Antibody substitutions at a charged site on TsaE

This site on TsaE, a tRNA threonylcarbamoyladenosine biosynthesis protein from Lentisphaerota, mixes arginines and glutamates with aliphatic side chains. An antibody has to cover the nonpolar surface while compensating the charged groups for any water it displaces.

The target sequence: MASQIPFGSVVALHGNLGAGKTVFARGFARGLGVSQVVSSPTFTLVQEYPLKNNKWLYHLDMYRIDNYRAALAFGVDEYFEDKDAVVLVEWAERVAEILPENLFIVNIRRIEDDTREITVEHPAP

The starting Fv: VH: QVQLQQPGAELVKPGASVKLSCKASGYNLKYYEIHWVKQRPGRGLEWIGRILVSYGTTAYNEKFKSKATLTVDKPSSTAYMALSSLTSADSAVYYCARTNVLSGGYFAYWGQGTTLTVSS VL: QAVVTQESALTTSPGETVTLTCRSSTGAITADHDLNWVQEKPDHLFTGLIGGVTNRMPGVPARFSGSLIGDKAALTITGGQTEDEAIYFCALYYIQHWVFGGGTKLTVL

This is the structural model for those sequences.
Amino acid sequence: MASQIPFGSVVALHGNLGAGKTVFARGFARGLGVSQVVSSPTFTLVQEYPLKNNKWLYHLDMYRIDNYRAALAFGVDEYFEDKDAVVLVEWAERVAEILPENLFIVNIRRIEDDTREITVEHPAP
Amino acid sequence: QVQLQQPGAELVKPGASVKLSCKASGYNLKYYEIHWVKQRPGRGLEWIGRILVSYGTTAYNEKFKSKATLTVDKPSSTAYMALSSLTSADSAVYYCARTNVLSGGYFAYWGQGTTLTVSS
Amino acid sequence: QAVVTQESALTTSPGETVTLTCRSSTGAITADHDLNWVQEKPDHLFTGLIGGVTNRMPGVPARFSGSLIGDKAALTITGGQTEDEAIYFCALYYIQHWVFGGGTKLTVL
Repeated sequence: MASQIPFGSVVALHGNLGAGKTVFARGFARGLGVSQVVSSPTFTLVQEYPLKNNKWLYHLDMYRIDNYRAALAFGVDEYFEDKDAVVLVEWAERVAEILPENLFIVNIRRIEDDTREITVEHPAP
Repeated sequence: QVQLQQPGAELVKPGASVKLSCKASGYNLKYYEIHWVKQRPGRGLEWIGRILVSYGTTAYNEKFKSKATLTVDKPSSTAYMALSSLTSADSAVYYCARTNVLSGGYFAYWGQGTTLTVSS
Repeated sequence: QAVVTQESALTTSPGETVTLTCRSSTGAITADHDLNWVQEKPDHLFTGLIGGVTNRMPGVPARFSGSLIGDKAALTITGGQTEDEAIYFCALYYIQHWVFGGGTKLTVL
């Protein structure tokens, strides 16, 4: 999945606690070439991972952001606009008003004890 | 101030088709999923399907795949459910309900329902 | 196919605490399931109460709470009021499909 998402794209990631978001985020980052351990940056809001060819993975967690105006004050929109990056954003509903048109939407849902469903919504070409 | 507006009633003949509407209003309509639910007396609720307004993508209950077709008109923020080859078993109240695809399945807001009567 | 089972009817009194339950034929309900509680009042008035098993939706009175009891989801009304007389539906997500229970009619006497 990660290799099919062009740089300049934003990926909104949703799942209930324990649904598998951390496993997905780690696999997504590994697919882009990140060797570091990836965890949600809930308190720091943003974690940046350098990639080859001066590209980036930005991992954002908007859990602590009250609304899109607070996110704009922190400069969150600048991460979404970076053409040299892929952005993975959790709790994206907190900033829905500033999300770009090229948004990929990923939902991870519990089905059974050891089974998860991953759904992906794509922007229309 | 999220609102889902549905016509109150539709009367149609067996064998015909009908297109039920659900007009959404409020802020930030882009990421709404509009769900359709059938209610017959004593039969509880049956989920028919949903459509993501911004992308037009759908998911259907297998039971209704040959009966229902979901579409959306983005400029008017109106979702539609077309029901084909109507029979008396299709007489029911049909609700639309809204979730936000960014935050998962929370059925916070419902339309008032359209009562469909299929009668000779 | 998944089947969601609820009590058909329950009776309570103003000020009392009542608990409604929701069971899935596919196994135990856990906190990471996508499960809703929805209220139907007269004249087809539907309102969402709980999502994600435990999370109260905006504007829902604090007397409504969602929880787990063993393998089942539960809706608890603490200090029930006469306006809580309604039908309560449980809805569970299963493989791109939502399944509703038969509904519990709550009578407040």

All structures and binding effects described here were computed rather than measured. Numbering is sequential along each chain, not by an antibody scheme. Each mutant was built on and compared with the parent, meaning the best design at that point.

The first mutant combined light-chain D32E and Q96F. D32 had formed salt bridges with target R110 and R116, rested against G18 and made a backbone hydrogen bond to N16, while the Q96 backbone bonded to target E117. The pair ranked far worse, with no reliable binding pose. The longer glutamate may have misplaced the charge, but the effects of the two substitutions could not be separated.

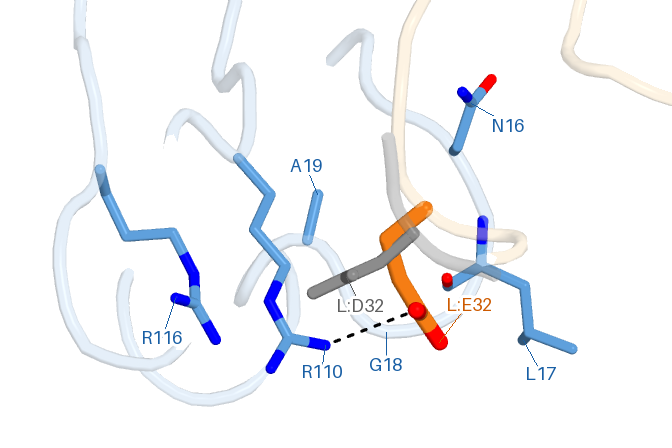
Light-chain D32E near target N16, R110 and R116, with the old side chain gray, the new one orange and target residues blue. In every panel, a dashed line is a polar contact in that particular model; the description keeps to bonds found in a majority of the models.

Heavy-chain S103K and G104N came next. S103 had touched target E93 and hydrogen-bonded through its backbone to H14, and G104 had grazed target H14, N107 and R109. Predicted affinity was much lower, and the antibody could not be placed confidently. Two larger side chains may have crowded this stretch of CDR-H3.

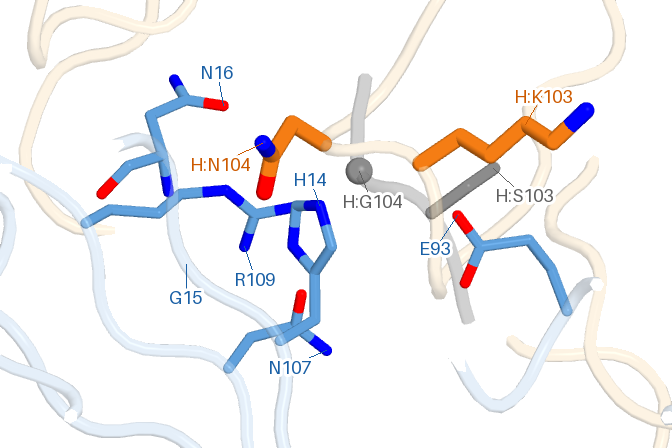
Heavy-chain S103K and G104N overlaid on the parent's pose, near target H14, E93 and N107.

Heavy-chain Y55F removed a hydroxyl that bonded to the backbone of target L103, on a ring lying against target I105, E121, H122 and P123. It was predicted to be neutral and was not kept. Phenylalanine preserved the packing, suggesting that the ring mattered more than the hydroxyl. Elsewhere, heavy-chain Y27 gained a hydrogen bond to target E97, while heavy-chain K30 lost its salt bridge to target E101.

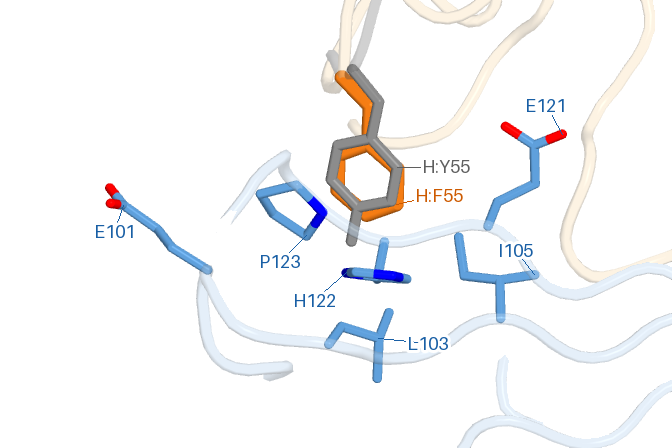
Heavy-chain Y55F among target L103, I105, E121, H122 and P123.

Light-chain H33Q replaced a histidine that leaned on target R110 and made a backbone hydrogen bond to N16. This mutant scored far below the parent and gave no dependable pose. Since glutamine offers the same backbone groups, the flat ring was probably important, either against the arginine or in shaping CDR-L1.

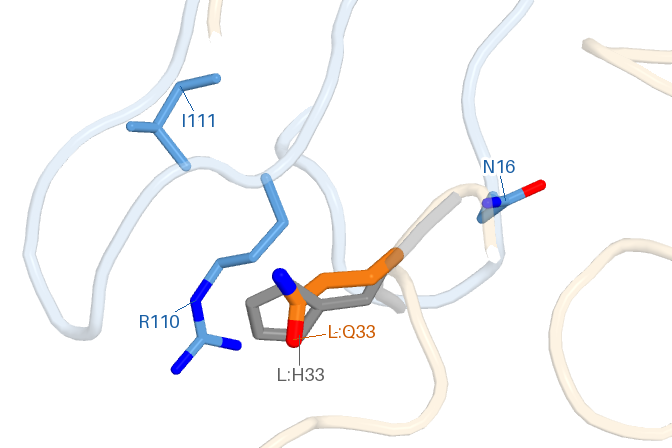
Light-chain H33Q overlaid on the parent's pose, near target N16, R110 and I111.

Light-chain D32T changed only the aspartate that paired with target R110 and R116. The substitution was predicted to be strongly deleterious, leaving no trustworthy contacts to inspect. Lost charge was the likely cause. The earlier glutamate had kept the charge, so reach might matter too, although Q96F clouded that comparison.

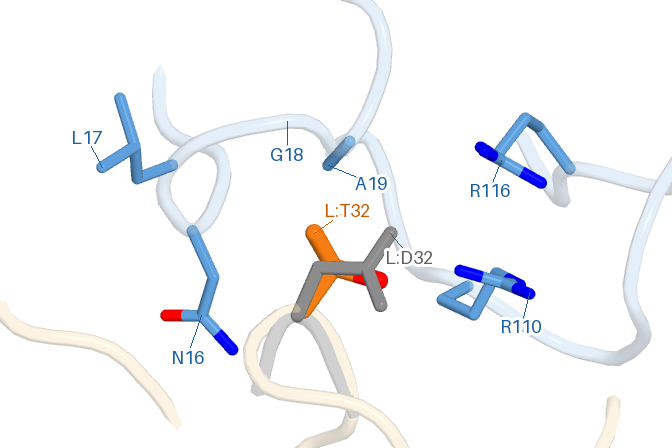
Light-chain D32T overlaid on the parent's pose, near target N16, R110 and R116.

Heavy-chain Y31W enlarged a CDR-H1 ring that sat on the nonpolar patch of target A96, L99, L103 and I105. The modelled interface improved, and this mutant became the parent. Tryptophan kept contact with A96, L103 and I105, gave up L99, and hydrogen-bonded to the A96 backbone. Indole plausibly suited the spot because it combines a broad hydrophobic face with an NH that can reach a carbonyl.

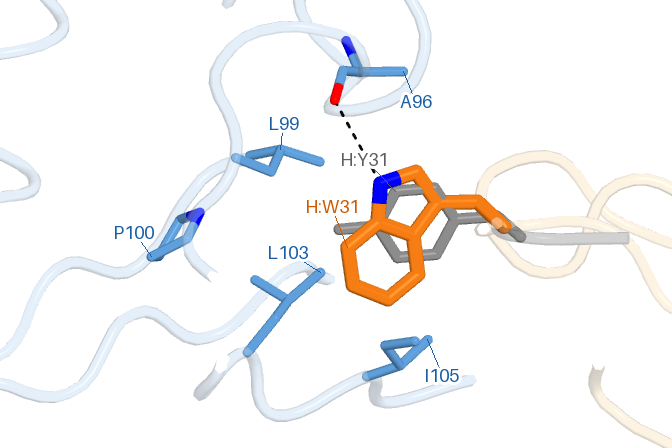
Heavy-chain Y31W beside target A96, L99, L103 and I105.

Light-chain A31E and I95F were made together. A31 had no persistent target contact, and I95 in CDR-L3 touched target I111. Predicted affinity was higher, so both were carried forward. F95 reached target T115 as well as I111, E31 only brushed target N16 and L17, and light-chain D32 lost contact with target G18. Broader aromatic packing was a plausible explanation, but neither substitution was tested alone.

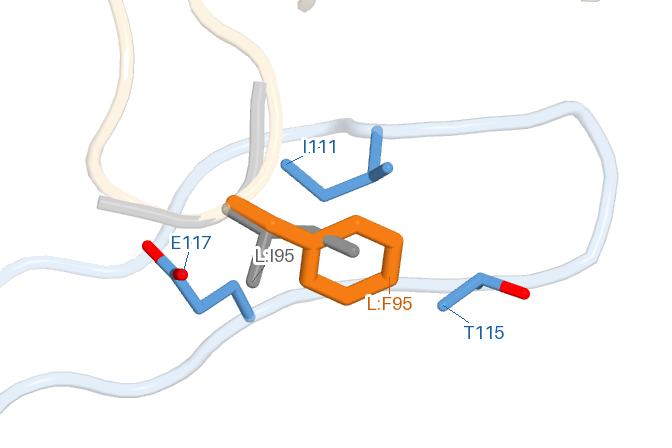
Light-chain I95F beside target I111, T115 and E117.

Another mutant paired heavy-chain N28D with light-chain Y94I. N28 had no steady partner, whereas Y94 lay against target I111 and E112 and hydrogen-bonded to the latter. It ranked worse and was dropped. D28 remained unengaged and I94 scarcely reached I111, although light-chain D32 picked up target G18 and A19, and light-chain F95 picked up E112. Losing the tyrosine's contacts may have outweighed those gains, but a cost from the added charge could not be excluded.

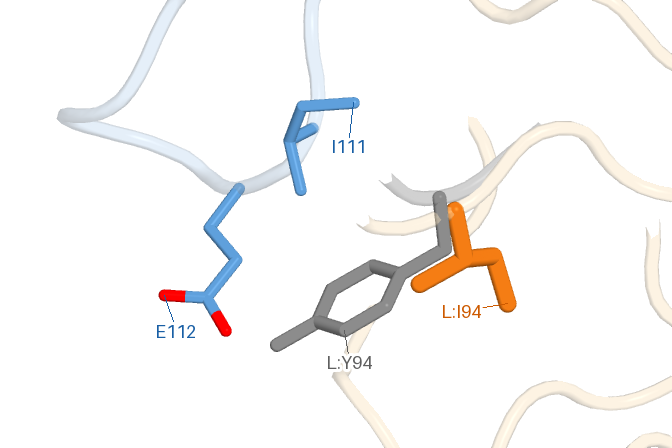
Light-chain Y94I beside target I111 and E112.

Heavy-chain L102R and G105Y both altered CDR-H3. L102 had nestled among target A92, E93, A96, L99 and I105, while G105 skimmed target R109. The modelled interface deteriorated sharply, and no convincing pose emerged. Burying a charge in mostly nonpolar surroundings could explain this, as could forcing a ring into a glycine's space.

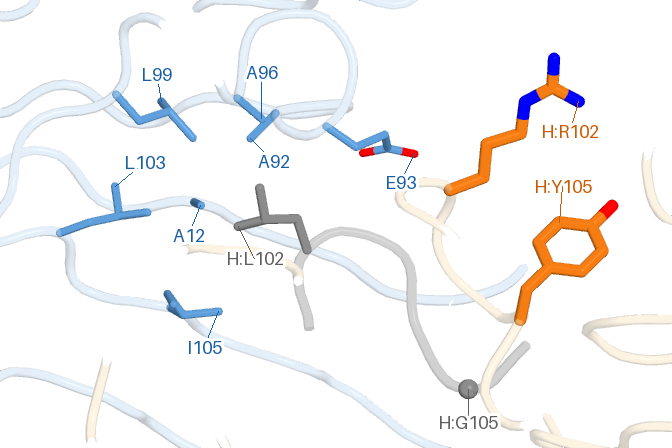
Heavy-chain L102R and G105Y overlaid on the parent's pose, near target E93, A96, L99 and I105.

Heavy-chain G104S added a small side chain where glycine had lightly touched target H14, N107 and R109. It scored about level with the parent, which was retained. S104 hydrogen-bonded to target N16 and, through its backbone, to H14, but heavy-chain S103 lost its own H14 bond. The loop apparently had room for serine and largely traded one polar contact for another.

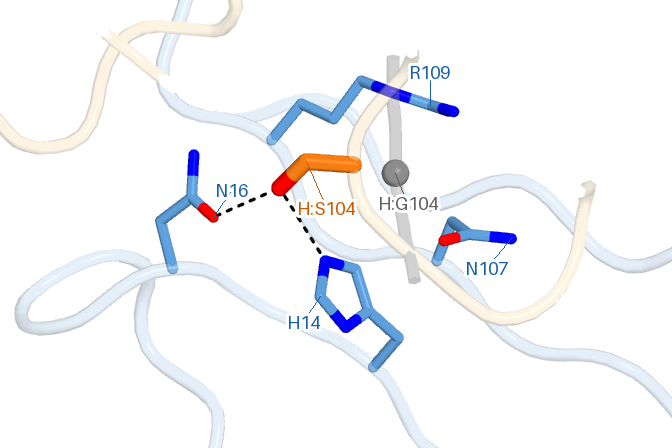
Heavy-chain G104S among target H14, N16, N107 and R109.

Light-chain T30A removed a CDR-L1 hydroxyl that hydrogen-bonded to target R110. The mutant scored above the parent and replaced it. Alanine made only glancing contact with R110, but light-chain D34 gained a hydrogen bond to target N16. Perhaps the smaller residue let the loop settle differently, at little cost because light-chain D32 already paired with that arginine.

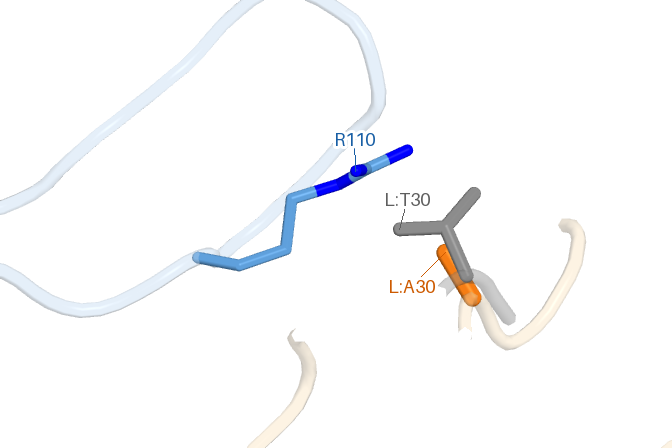
Light-chain T30A beside target R110.

Light-chain A28T changed a residue at the fringe of contact with target D113. Predicted affinity was essentially unchanged, and alanine stayed. Threonine was just as marginal, although light-chain A30 now rested on target R110. The position was probably too peripheral for so modest a change to matter.

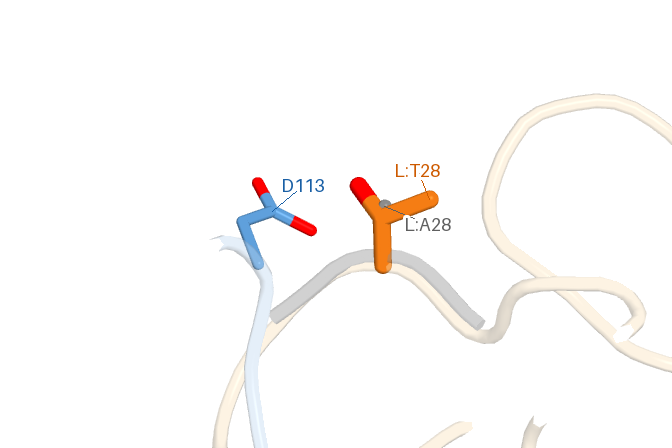
Light-chain A28T near target D113.

Heavy-chain V101F enlarged a CDR-H3 valine that touched target I105 and made a backbone hydrogen bond to N107. It was predicted to be deleterious and was not kept. The ring reached target I105 and E121, and light-chain A30 met target R110, but the N107 bond disappeared and heavy-chain L102 lost target A96 and L99. The extra bulk seemingly shifted the loop off part of the nonpolar patch.

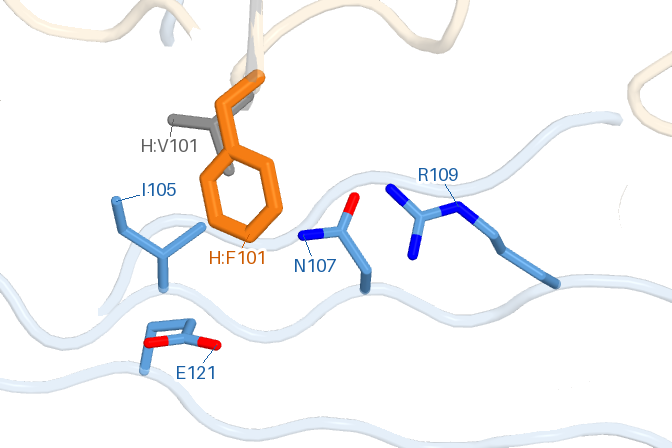
Heavy-chain V101F among target I105, N107 and E121.

Light-chain D34G and Y93F each removed a polar group. D34 had a salt bridge to target R109 and a hydrogen bond to N16, while Y93 lay across target R109, I111 and E117 and hydrogen-bonded to E117. The mutant ranked far below the parent, with no credible pose. Leaving R109 unpaired was one likely cost, though the missing hydroxyl or a more flexible backbone could also have contributed.

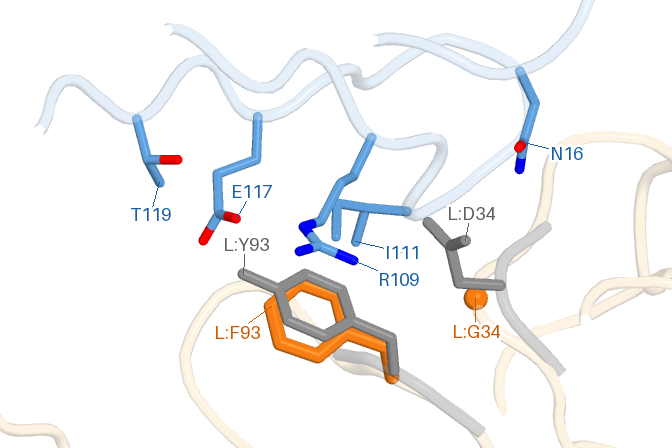
Light-chain D34G and Y93F overlaid on the parent's pose, near target N16, R109, I111 and E117.

Heavy-chain L52A shortened a CDR-H2 leucine that rested against target E121. The ranking hardly moved, and the parent stood. Alanine nearly lost E121, and light-chain F95 lost target E117. Meanwhile heavy-chain T57 packed against target E121, heavy-chain W31 reached target L99, and the heavy-chain G104 backbone bonded to target H14. These adjustments may have offset the losses.

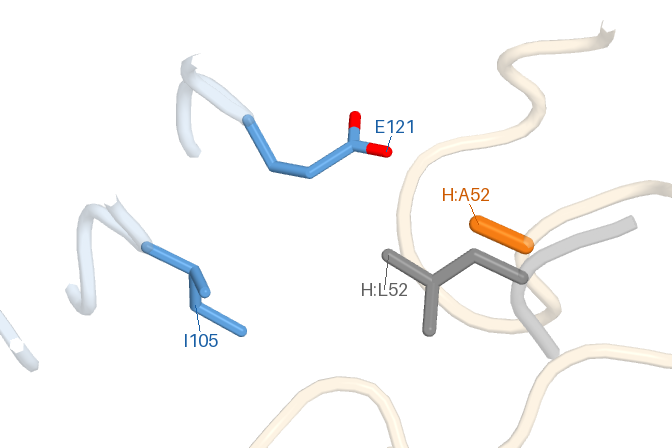
Heavy-chain L52A near target I105 and E121.

The best design overall carried heavy-chain Y31W with light-chain T30A, A31E and I95F. It ranked far better than the starting Fv, and its interface was predicted with confidence.

Its sequence: VH: QVQLQQPGAELVKPGASVKLSCKASGYNLKWYEIHWVKQRPGRGLEWIGRILVSYGTTAYNEKFKSKATLTVDKPSSTAYMALSSLTSADSAVYYCARTNVLSGGYFAYWGQGTTLTVSS VL: QAVVTQESALTTSPGETVTLTCRSSTGAIAEDHDLNWVQEKPDHLFTGLIGGVTNRMPGVPARFSGSLIGDKAALTITGGQTEDEAIYFCALYYFQHWVFGGGTKLTVL

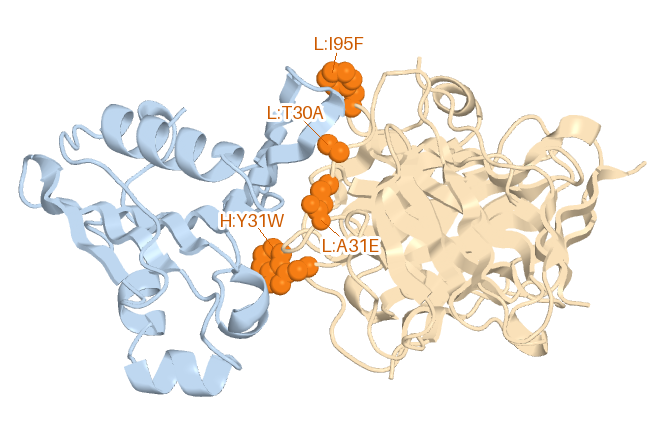
The final complex, with the target pale blue, the antibody pale orange and side chains that differ from the start as orange spheres.

On the heavy-chain side, the predictions favored well-fitted hydrophobic cover for target A96, L99, L103 and I105. That meant tryptophan at heavy-chain 31, a compact valine at 101 and leucine at 102, followed by small residues at 103 to 105. Around this patch, heavy-chain K30 and R50 paired with target E101 and E121, though neither was varied. Heavy-chain 55 accepted either tyrosine or phenylalanine, and 52 tolerated alanine.

On the light-chain side, they favored aspartates at 32 and 34 facing target R109, R110 and R116, with histidine at 33 and alanine at 30. Light-chain Y93, Y94 and F95 covered target I111, with the tyrosines also bonding to target E117 and E112. Support for light-chain 34 and 93 to 95 came only from double mutants. The predictions argued against stripping those acids or rings, and against large or positively charged additions to CDR-H3.